# Nanobody design against a bacterial lipoyl-binding domain-containing protein

The target is a lipoyl-binding domain-containing protein from bacteria.

Target sequence: MAHVIVMPRLGQTMEVGEIVEWLKAEGDKVQKGELLMNVQTDKSTLEVESDFTGVLYKILATPEDGEIECFEPIGIIAEPGEVVDVEQVLAEFGKK

Starting nanobody, numbered sequentially along the chain: EVQLVESGGGLVQAGGSLRLSCVASGIDLGRSSQAWYRQPPGNERDWVATIFIVLGVYADSVKGRFTVSRDNAKNTLYLQMNSLEPEDTATYYCWDRSKKIWGQGTLVTVSS

Predicted complex (target, then binder):
Amino acid sequence: MAHVIVMPRLGQTMEVGEIVEWLKAEGDKVQKGELLMNVQTDKSTLEVESDFTGVLYKILATPEDGEIECFEPIGIIAEPGEVVDVEQVLAEFGKK
Amino acid sequence: EVQLVESGGGLVQAGGSLRLSCVASGIDLGRSSQAWYRQPPGNERDWVATIFIVLGVYADSVKGRFTVSRDNAKNTLYLQMNSLEPEDTATYYCWDRSKKIWGQGTLVTVSS
Repeated sequence: MAHVIVMPRLGQTMEVGEIVEWLKAEGDKVQKGELLMNVQTDKSTLEVESDFTGVLYKILATPEDGEIECFEPIGIIAEPGEVVDVEQVLAEFGKK
Repeated sequence: EVQLVESGGGLVQAGGSLRLSCVASGIDLGRSSQAWYRQPPGNERDWVATIFIVLGVYADSVKGRFTVSRDNAKNTLYLQMNSLEPEDTATYYCWDRSKKIWGQGTLVTVSS
């Protein structure tokens, strides 16, 4: 089952974050708790861990995208060997 | 404050095209996702399309005919509607996911 990674809310007053860098590449295996990316908040740069185990299937946002609202989709983790219909996954996510 | 204002609706013959606009003030559309919904007369509001930071996704009924896009410099969301059918008749609304704010709607009528 594919999981949508969102811009995390890393502080109670955080409304936006900026991806400084991804620490994994598309196709890389990821374990829950493994460092996934660095995010800049208004106060500091924080390391963000994966909430899921799988493969980083798709990166949807990069440092070039600037400030991104919390809870916006920024990536997808899938099961190893899974073929994901990214548009369908995001269509179901975006209906909310 | 935050406001979304739709425009571009009107009467069009089946097979025709329209482009809807949604101008935002008080928010930066490029930081979040927006959607188009439509409400046919006497029916519930239905999802049409969502644009995320980098791509758009569509309801099955409009795939291949409608294109959602955003011009961040103009802070404007668009819906290009081609090959219109009478069942596309509805009031079309834009919606911002992060602020959960709706526009006022713009009426599209497709005649046969």

All structures and effects on binding described here are inferred by computation, not observed in experiments.

## The hydrophobic patch around target Leu90

Step 1 makes the replacement F52I in CDR2, where the binder's Phe52 packs against target Pro73, Leu90, Phe93 and Gly94. Predicted affinity is essentially unchanged, and the starting sequence remains the working design. Ile52 keeps Pro73 and Leu90 but reaches neither Phe93 nor Gly94. Nearby, binder Ile53 gains target Ile68, while binder Val54 loses target Leu60 and binder Leu55 and Val57 lose Leu90. The loop seems to adjust around the smaller side chain, though the contacts do not show why this costs so little.

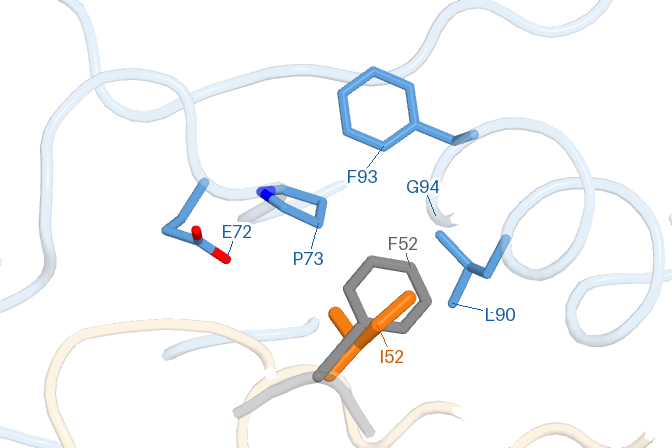
F52I beside target Pro73, Leu90, Phe93 and Gly94, with the old side chain in gray, the new one in orange and target residues in blue. These views use one predicted model apiece and draw its polar contacts as dashes; the discussion ignores those that don't recur across predictions.

Step 2 tries F52M, exchanging the same ring and its four target partners for a flexible chain. The variant is predicted to bind more weakly and is set aside. Met52 touches only target Leu90, and binder Val57 loses its contact with target Glu87. Methionine is hydrophobic, but it probably covers this patch less well than a broad, rigid ring.

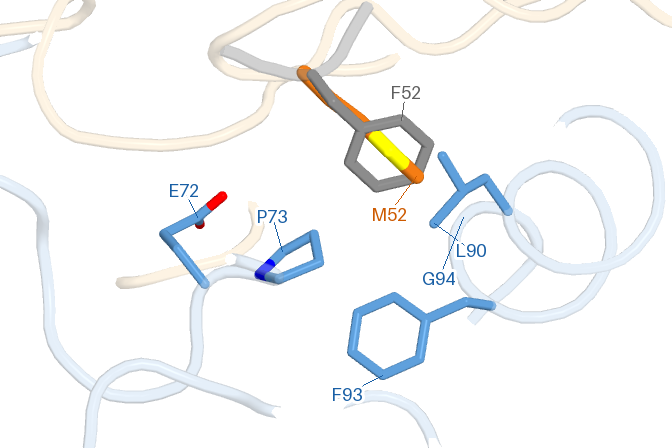
F52M with target Glu72, Pro73, Leu90, Phe93 and Gly94.

Step 3, F52L, again removes the ring that spans target Pro73, Leu90, Phe93 and Gly94. This is predicted to weaken binding, so Phe52 stays. Leu52 retains Pro73 and Leu90, and binder Ser98 gains a hydrogen bond to target Glu69. Reduced coverage may contribute, but it cannot be the whole explanation, since isoleucine has the same two partners with no predicted penalty.

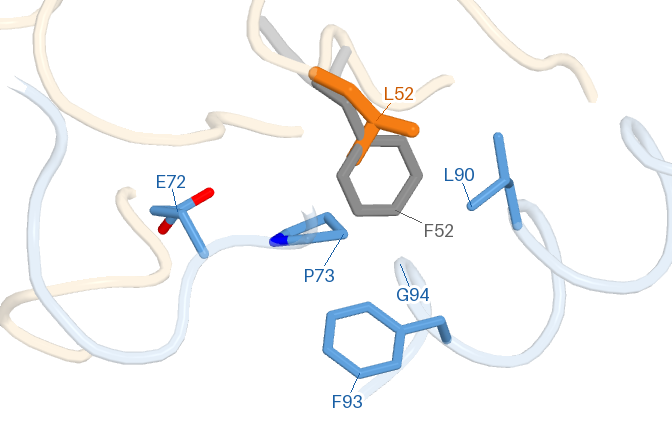
F52L with target Pro73, Leu90, Phe93 and Gly94.

## The acidic loop from target Asp65 to Glu72

Step 4 makes S98A in CDR3, where the binder's Ser98 rests against target Glu69. Predicted affinity holds about level, and the working design keeps its serine. Ala98 makes the same contact, which suggests that the hydroxyl adds little in this design and that a small side chain is enough.

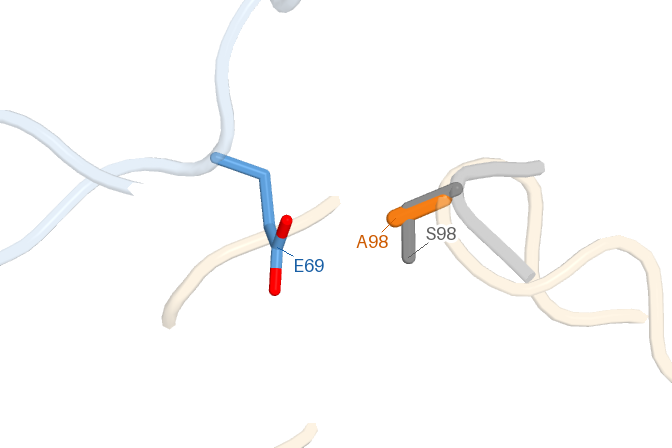
S98A next to target Glu69.

Step 5 introduces I53R in CDR2, where the binder's Ile53 lies against target Asp65. The replacement is predicted to strengthen binding and enters the working design. Arg53 still packs on Asp65 and now forms a salt bridge with it. Isoleucine offers a carboxylate only a nonpolar surface, whereas arginine supplies an opposite charge and hydrogen-bond donors. That pairing likely outweighs the contacts lost elsewhere, those of binder Ser32 with target Glu69 and Glu72 and of binder Trp47 with target Ala91.

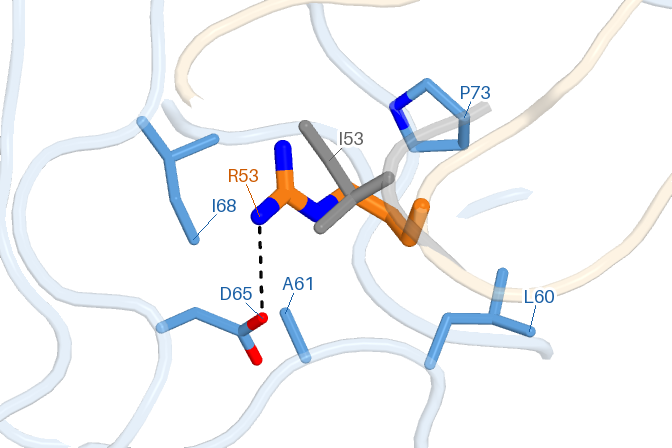
I53R among target Leu60, Ala61, Asp65, Ile68 and Pro73.

Step 6 combines R31E and S33F in CDR1. The binder's Arg31 packs on target Glu67, forms a salt bridge with it and shares a backbone-to-backbone hydrogen bond with Glu69. Binder Ser33 hydrogen-bonds to target Glu72 through both its backbone and its side chain. Predicted affinity decreases sharply, and neither replacement is kept. The model cannot place this variant reliably, so there are no new contacts to read. Glu31 would bring a negative charge to an acidic loop, and Phe33 would put a bulky ring where a hydroxyl meets a carboxylate. Either could be responsible.

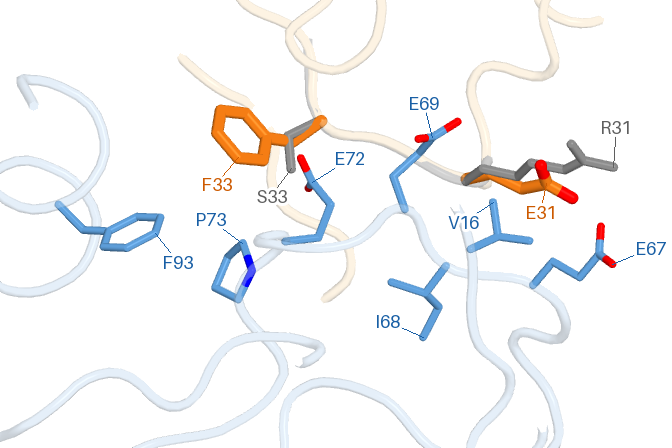
R31E and S33F laid onto the earlier design's pose, near target Glu67, Glu69 and Glu72.

## CDR2 and the target helix from Val86 to Gly94

Step 7 makes L55I. In the working design, the binder's Leu55 only grazes target Val86, Glu87 and Leu90. The variant is predicted to bind much more tightly and becomes the working design. Ile55 packs against Leu90, and binder Val57 regains its own contact with that residue. Leucine and isoleucine are the same size, so shape is the likely cause. Branching closer to the backbone may seat the side chain, and the loop around it, more snugly on the helix.

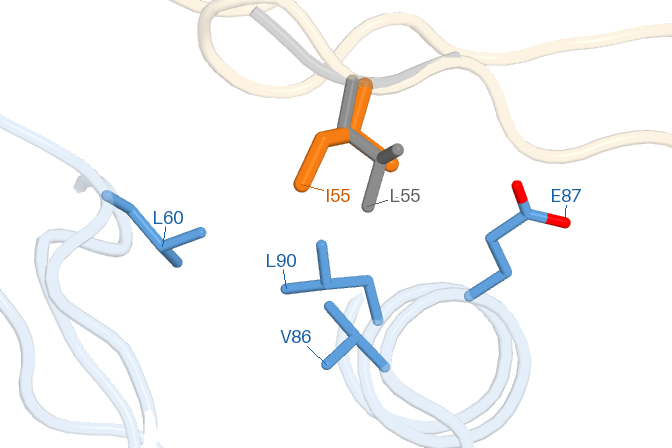
L55I with target Leu60, Val86, Glu87 and Leu90.

Step 8 pairs I55Y with K99R. The binder's Ile55 sits on target Leu90, and its Lys99, in CDR3, forms a salt bridge with target Glu15. Together the replacements are predicted to weaken binding, and both are dropped. Tyr55 spreads over target Leu60, Val86 and Leu90, while Arg99 loses the salt bridge and merely brushes target Glu69. The ring may fit poorly despite its wider reach, or the lost ion pair may matter, and this step cannot separate the two.

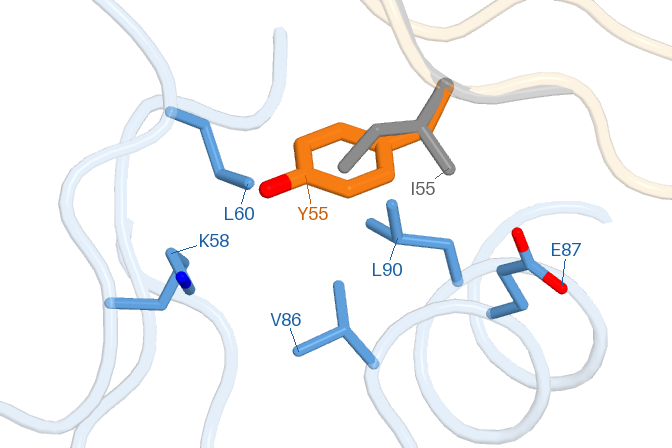
I55Y with target Leu60, Val86, Glu87 and Leu90.

Step 9 applies S32V and F52G. Binder Ser32 is in marginal contact with target Glu69 and Glu72, while binder Phe52 covers target Pro73, Leu90, Phe93 and Gly94. The variant is predicted to bind far more weakly, leaving the working design as it is. No dependable bound arrangement emerges. Glycine would leave the hydrophobic patch uncovered and loosen CDR2, which is a plausible cause, but a nonpolar Val32 beside two glutamates may also contribute.

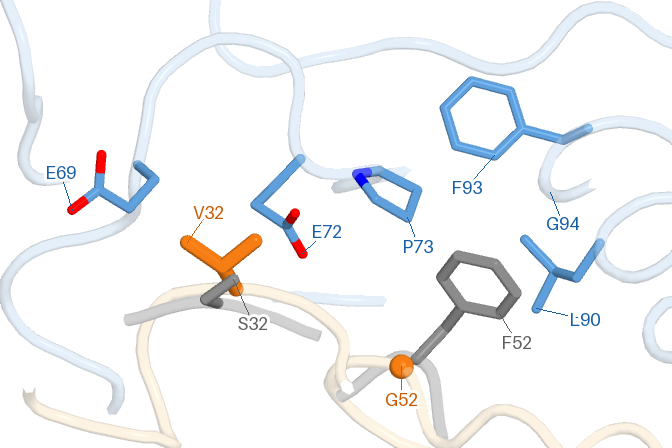
F52G and S32V laid onto the earlier design's pose, near target Glu69, Glu72, Pro73, Leu90 and Phe93.

Step 10 makes G56S at a binder residue that only skims target Glu87. Predicted affinity decreases greatly, and Gly56 is retained. Ser56 has no persistent target contact, yet the interface changes around it. Binder Arg53 loses the packing on target Leu60 that it has in the working design. Binder Ser32 gains a hydrogen bond to target Glu72, and in the framework Trp47 meets target Ala91 and Tyr37 bonds to the backbone of target Lys96. Glycine can adopt backbone angles that strain other residues, so a side chain here may distort CDR2 and shift how the nanobody sits.

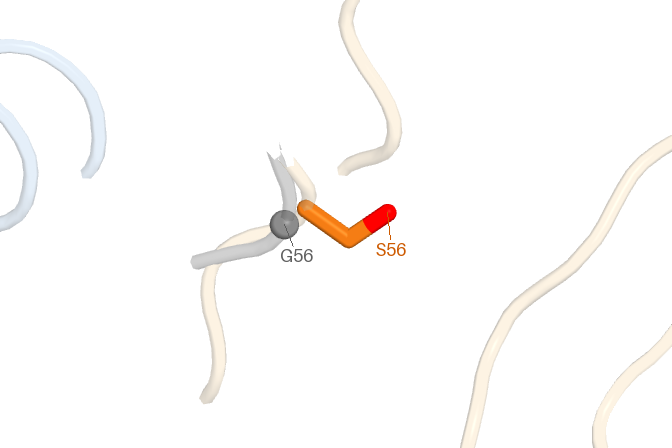
G56S, with no target residue close enough to be drawn.

## CDR1 and CDR3 beside the target's glutamates

Step 11 makes K100Q in CDR3, where the binder's Lys100 has no lasting contact with the target. Predicted affinity is about the same, and the replacement is not adopted. Gln100 is equally uninvolved, and binder Val57 loses its contact with target Leu90. A positive charge with no acidic partner appears to contribute little.

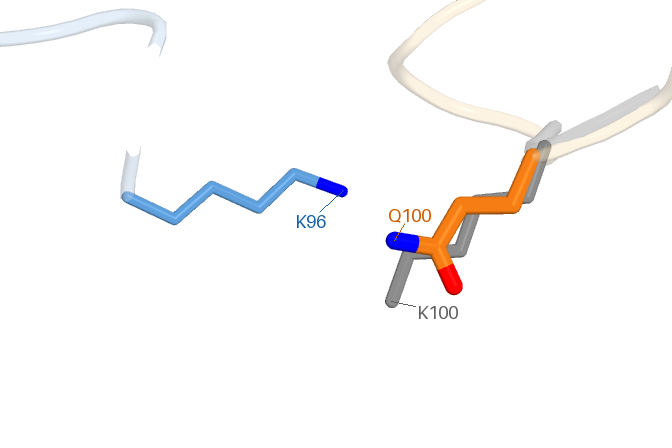
K100Q near target Lys96.

Step 12 tests R31N. The binder's Arg31 has packing and a salt bridge with target Glu67, plus the backbone hydrogen bond to Glu69. The replacement is predicted to weaken binding, so the arginine stays. Asn31 preserves the packing and the backbone bond, and only the salt bridge disappears. This points to the positive charge as a real contributor, and it is consistent with step 6, where the charge is reversed.

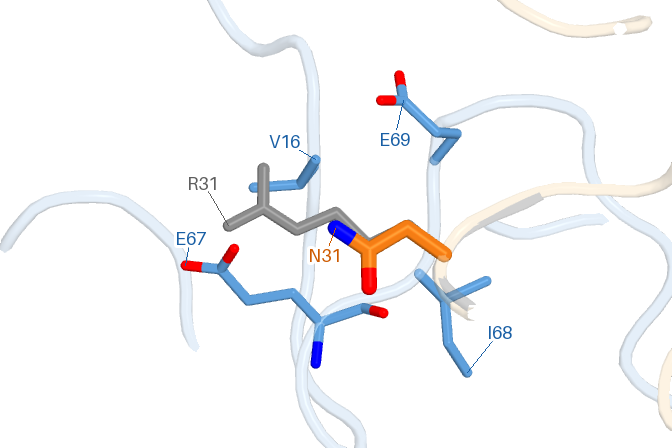
R31N with target Val16, Glu67, Ile68 and Glu69.

Step 13 makes R97F in CDR3. The binder's Arg97 donates a hydrogen bond to the backbone of target Phe71, forms a salt bridge with Glu72 and packs on Phe93. Predicted affinity decreases steeply, and the variant is discarded. Phe97 holds no stable contact with the target, not even with Phe93, and a new hydrogen bond from binder Ser98 to target Glu69 does not compensate. Arginine probably suits this site because it combines reach, charge and hydrogen-bond donors, serving both the acidic loop and the neighboring aromatic ring.

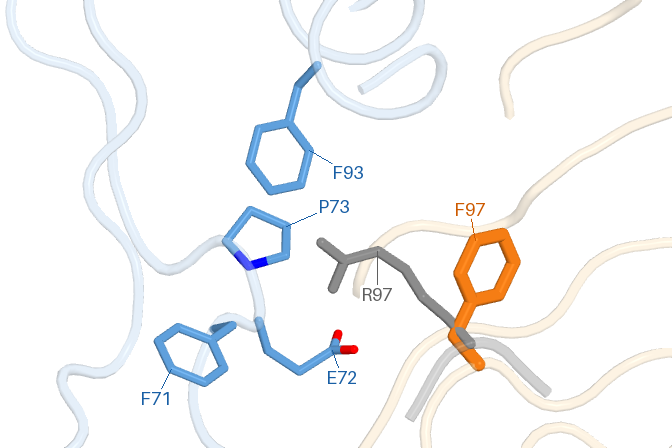
R97F with target Phe71, Glu72, Pro73 and Phe93.

Step 14 combines G56T and S98T. Binder Gly56 lightly touches target Glu87, and binder Ser98 packs on target Glu69. The pair is predicted to weaken binding greatly and is not carried forward. Thr56 still only skims Glu87, while Thr98 keeps Glu69 and adds a hydrogen bond to target Glu72. In CDR2, Arg53 loses target Leu60 and Ile55 loses target Leu90. Binder Ser32 gains target Glu69, and the Tyr37 and Trp47 contacts of step 10 return. That resemblance makes the loss of glycine the likelier cause, although Thr98 is not tested alone.

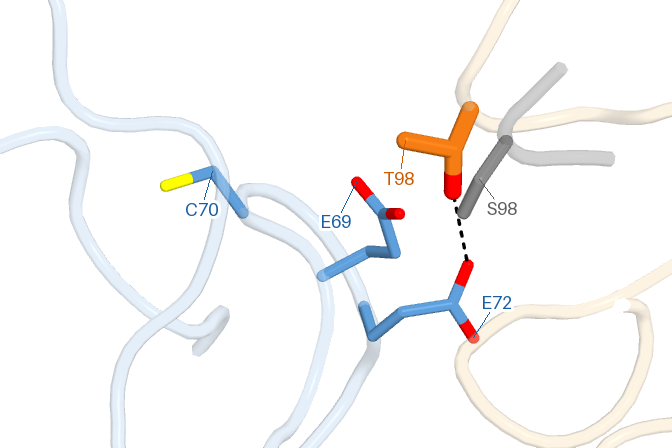
S98T with target Glu69, Cys70 and Glu72.

## The surface between target Leu60 and Leu90

Step 15 makes F52L together with R53Y. Binder Phe52 packs on target Pro73, Leu90, Phe93 and Gly94, and binder Arg53 packs on target Leu60 while pairing with Asp65. This variant is predicted to bind much more weakly, and the working design stands. Leu52 keeps only Pro73 and Leu90, as in step 3. Tyr53 contacts target Leu60 and Ala61 and hydrogen-bonds to the backbone of Pro73, but the salt bridge is gone. Binder Trp47 picks up target Ala91 and Lys95. Both the smaller hydrophobic footprint and the missing charge could play a part.

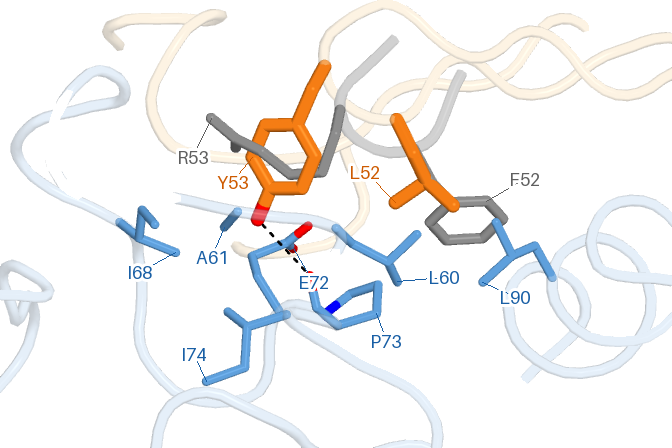
R53Y and F52L with target Leu60, Ala61, Ile68, Pro73 and Leu90.

Step 16 makes R53Y alone, replacing the binder arginine that lies on target Leu60 and pairs with Asp65. Predicted affinity again decreases greatly, so Arg53 remains. Tyr53 touches target Leu60, Ala61, Asp65 and Ile68 and bonds to the Pro73 backbone. Binder Trp47 again meets target Ala91 and Lys95, and binder Lys99 gains a salt bridge with target Glu69. The tyrosine is thus enough for a large predicted loss despite its many contacts. Read alongside step 5, this suggests that pairing with Asp65 matters more here than covering extra surface.

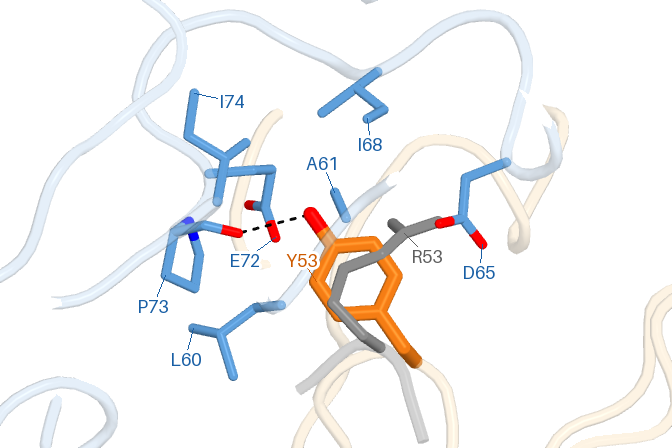
R53Y with target Leu60, Ala61, Asp65, Ile68 and Pro73.

Step 17 makes I55N, where the binder's Ile55 packs on target Leu90. The replacement is predicted to weaken binding severely and is set aside. Asn55 makes no sustained contact, and binder Arg53 loses target Leu60. Binder Ser32 gains a hydrogen bond to target Glu72, and binder Trp47 meets target Ala91 and Lys95. A polar amide is a poor partner for a leucine side chain, so CDR2 probably loses a hydrophobic anchor.

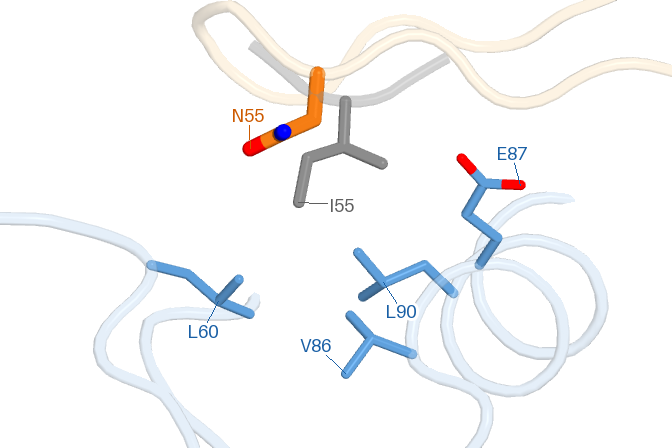
I55N with target Leu60, Val86, Glu87 and Leu90.

Step 18 combines D28I in CDR1 with V54T in CDR2. Neither binder residue has a consistent target contact in the working design. Predicted affinity increases, and both replacements are carried forward. Ile28 and Thr54 also stay clear of the target, and the one new contact is a salt bridge from binder Lys99 to target Glu69. That bridge also appears in step 16, so the contacts do not really explain the gain. Removing a negative charge may ease repulsion from the acidic target, or threonine may suit an exposed loop position, but neither replacement can be credited alone.

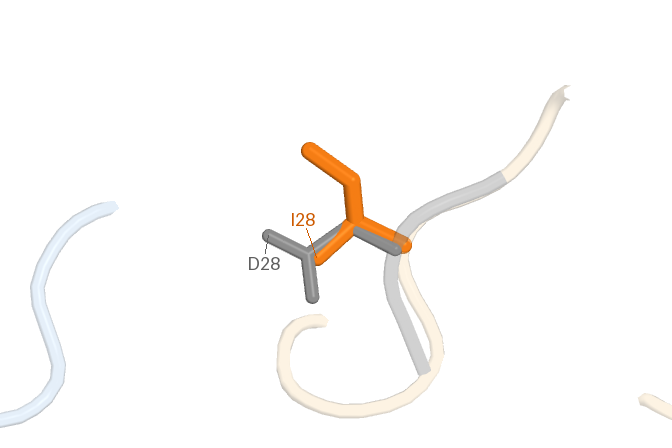
D28I, with no target residue close enough to be drawn.

Step 19 makes I55F, exchanging the binder isoleucine on target Leu90 for an aromatic ring. The variant is predicted to bind far more weakly, and Ile55 is kept. Phe55 packs on target Val86, Glu87 and Leu90, but binder Arg53 loses target Leu60. Binder Ser32 bonds to target Glu72, and binder Trp47 touches target Lys95. The ring is probably too bulky to let the rest of CDR2 stay in place. With leucine, asparagine and tyrosine also tried, the position seems to need a particular compact shape as well as hydrophobicity.

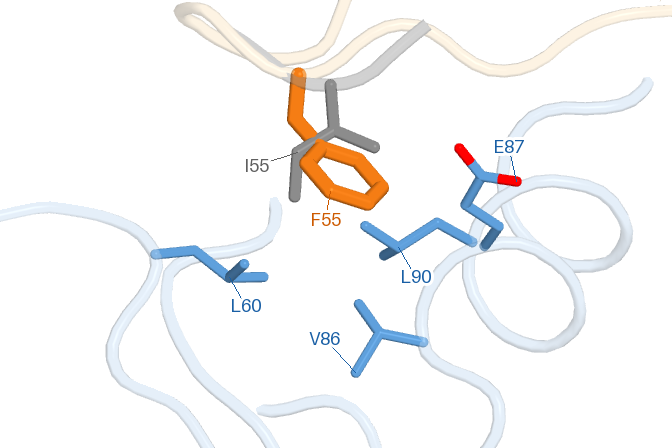
I55F with target Leu60, Val86, Glu87 and Leu90.

## The resulting complex

The best design overall is the one from step 18, which carries D28I, I53R, V54T and L55I. It is predicted to bind much more tightly than the starting nanobody, and its interface is modelled with confidence.

Final sequence: EVQLVESGGGLVQAGGSLRLSCVASGIILGRSSQAWYRQPPGNERDWVATIFRTIGVYADSVKGRFTVSRDNAKNTLYLQMNSLEPEDTATYYCWDRSKKIWGQGTLVTVSS

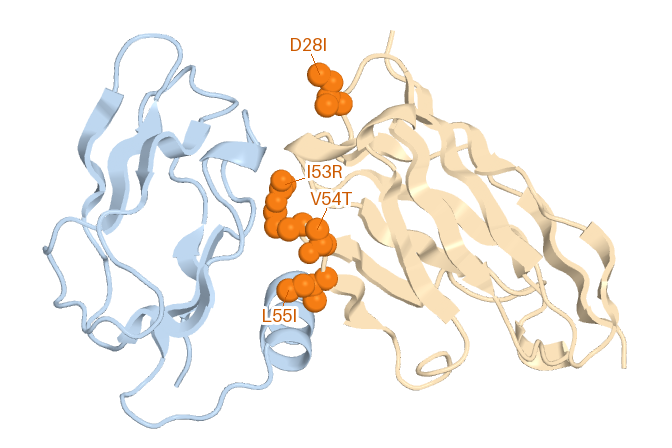
The whole final complex, with the target in pale blue, the binder in pale orange and the side chains that differ from the start as orange spheres.

## What the target asks of a binder

On the target's acidic surface, the predictions favor positive charges with specific partners. Binder Arg31 pairs with target Glu67, Arg53 with Asp65, and Arg97 with Glu72, and every variant that removes one of these arginines is predicted to bind more weakly. Arg53 also packs on target Leu60 and Ile68, and Arg97 engages Phe93 and the Phe71 backbone. Binder Lys99 bridges target Glu15 and Glu69, and binder Ser33 hydrogen-bonds to Glu72, though neither is tested alone. Binder position 98 tolerates serine or alanine, and position 100 lysine or glutamine.

On the hydrophobic patch, the predictions favor a close fit around target Leu90. Binder Phe52 covers target Pro73, Leu90 and Phe93, and only isoleucine matches it among the replacements tried. Binder position 55 does best with isoleucine, supported by Val57 against target Glu87, Leu90 and Ala91. Gly56 is worth keeping, probably for the shape it allows the loop. Ile28 and Thr54 are favored as a pair, for reasons that remain uncertain.

The predictions argue against uncharged residues at binder positions 31, 53 and 97, leucine or methionine at 52, aromatic or polar residues at 55, and a side chain at 56. They also caution against judging a design by added contacts alone. Several variants with large predicted losses gain framework contacts through Trp47 while Arg53 slips off target Leu60, a pattern that may signal a poorly seated CDR2.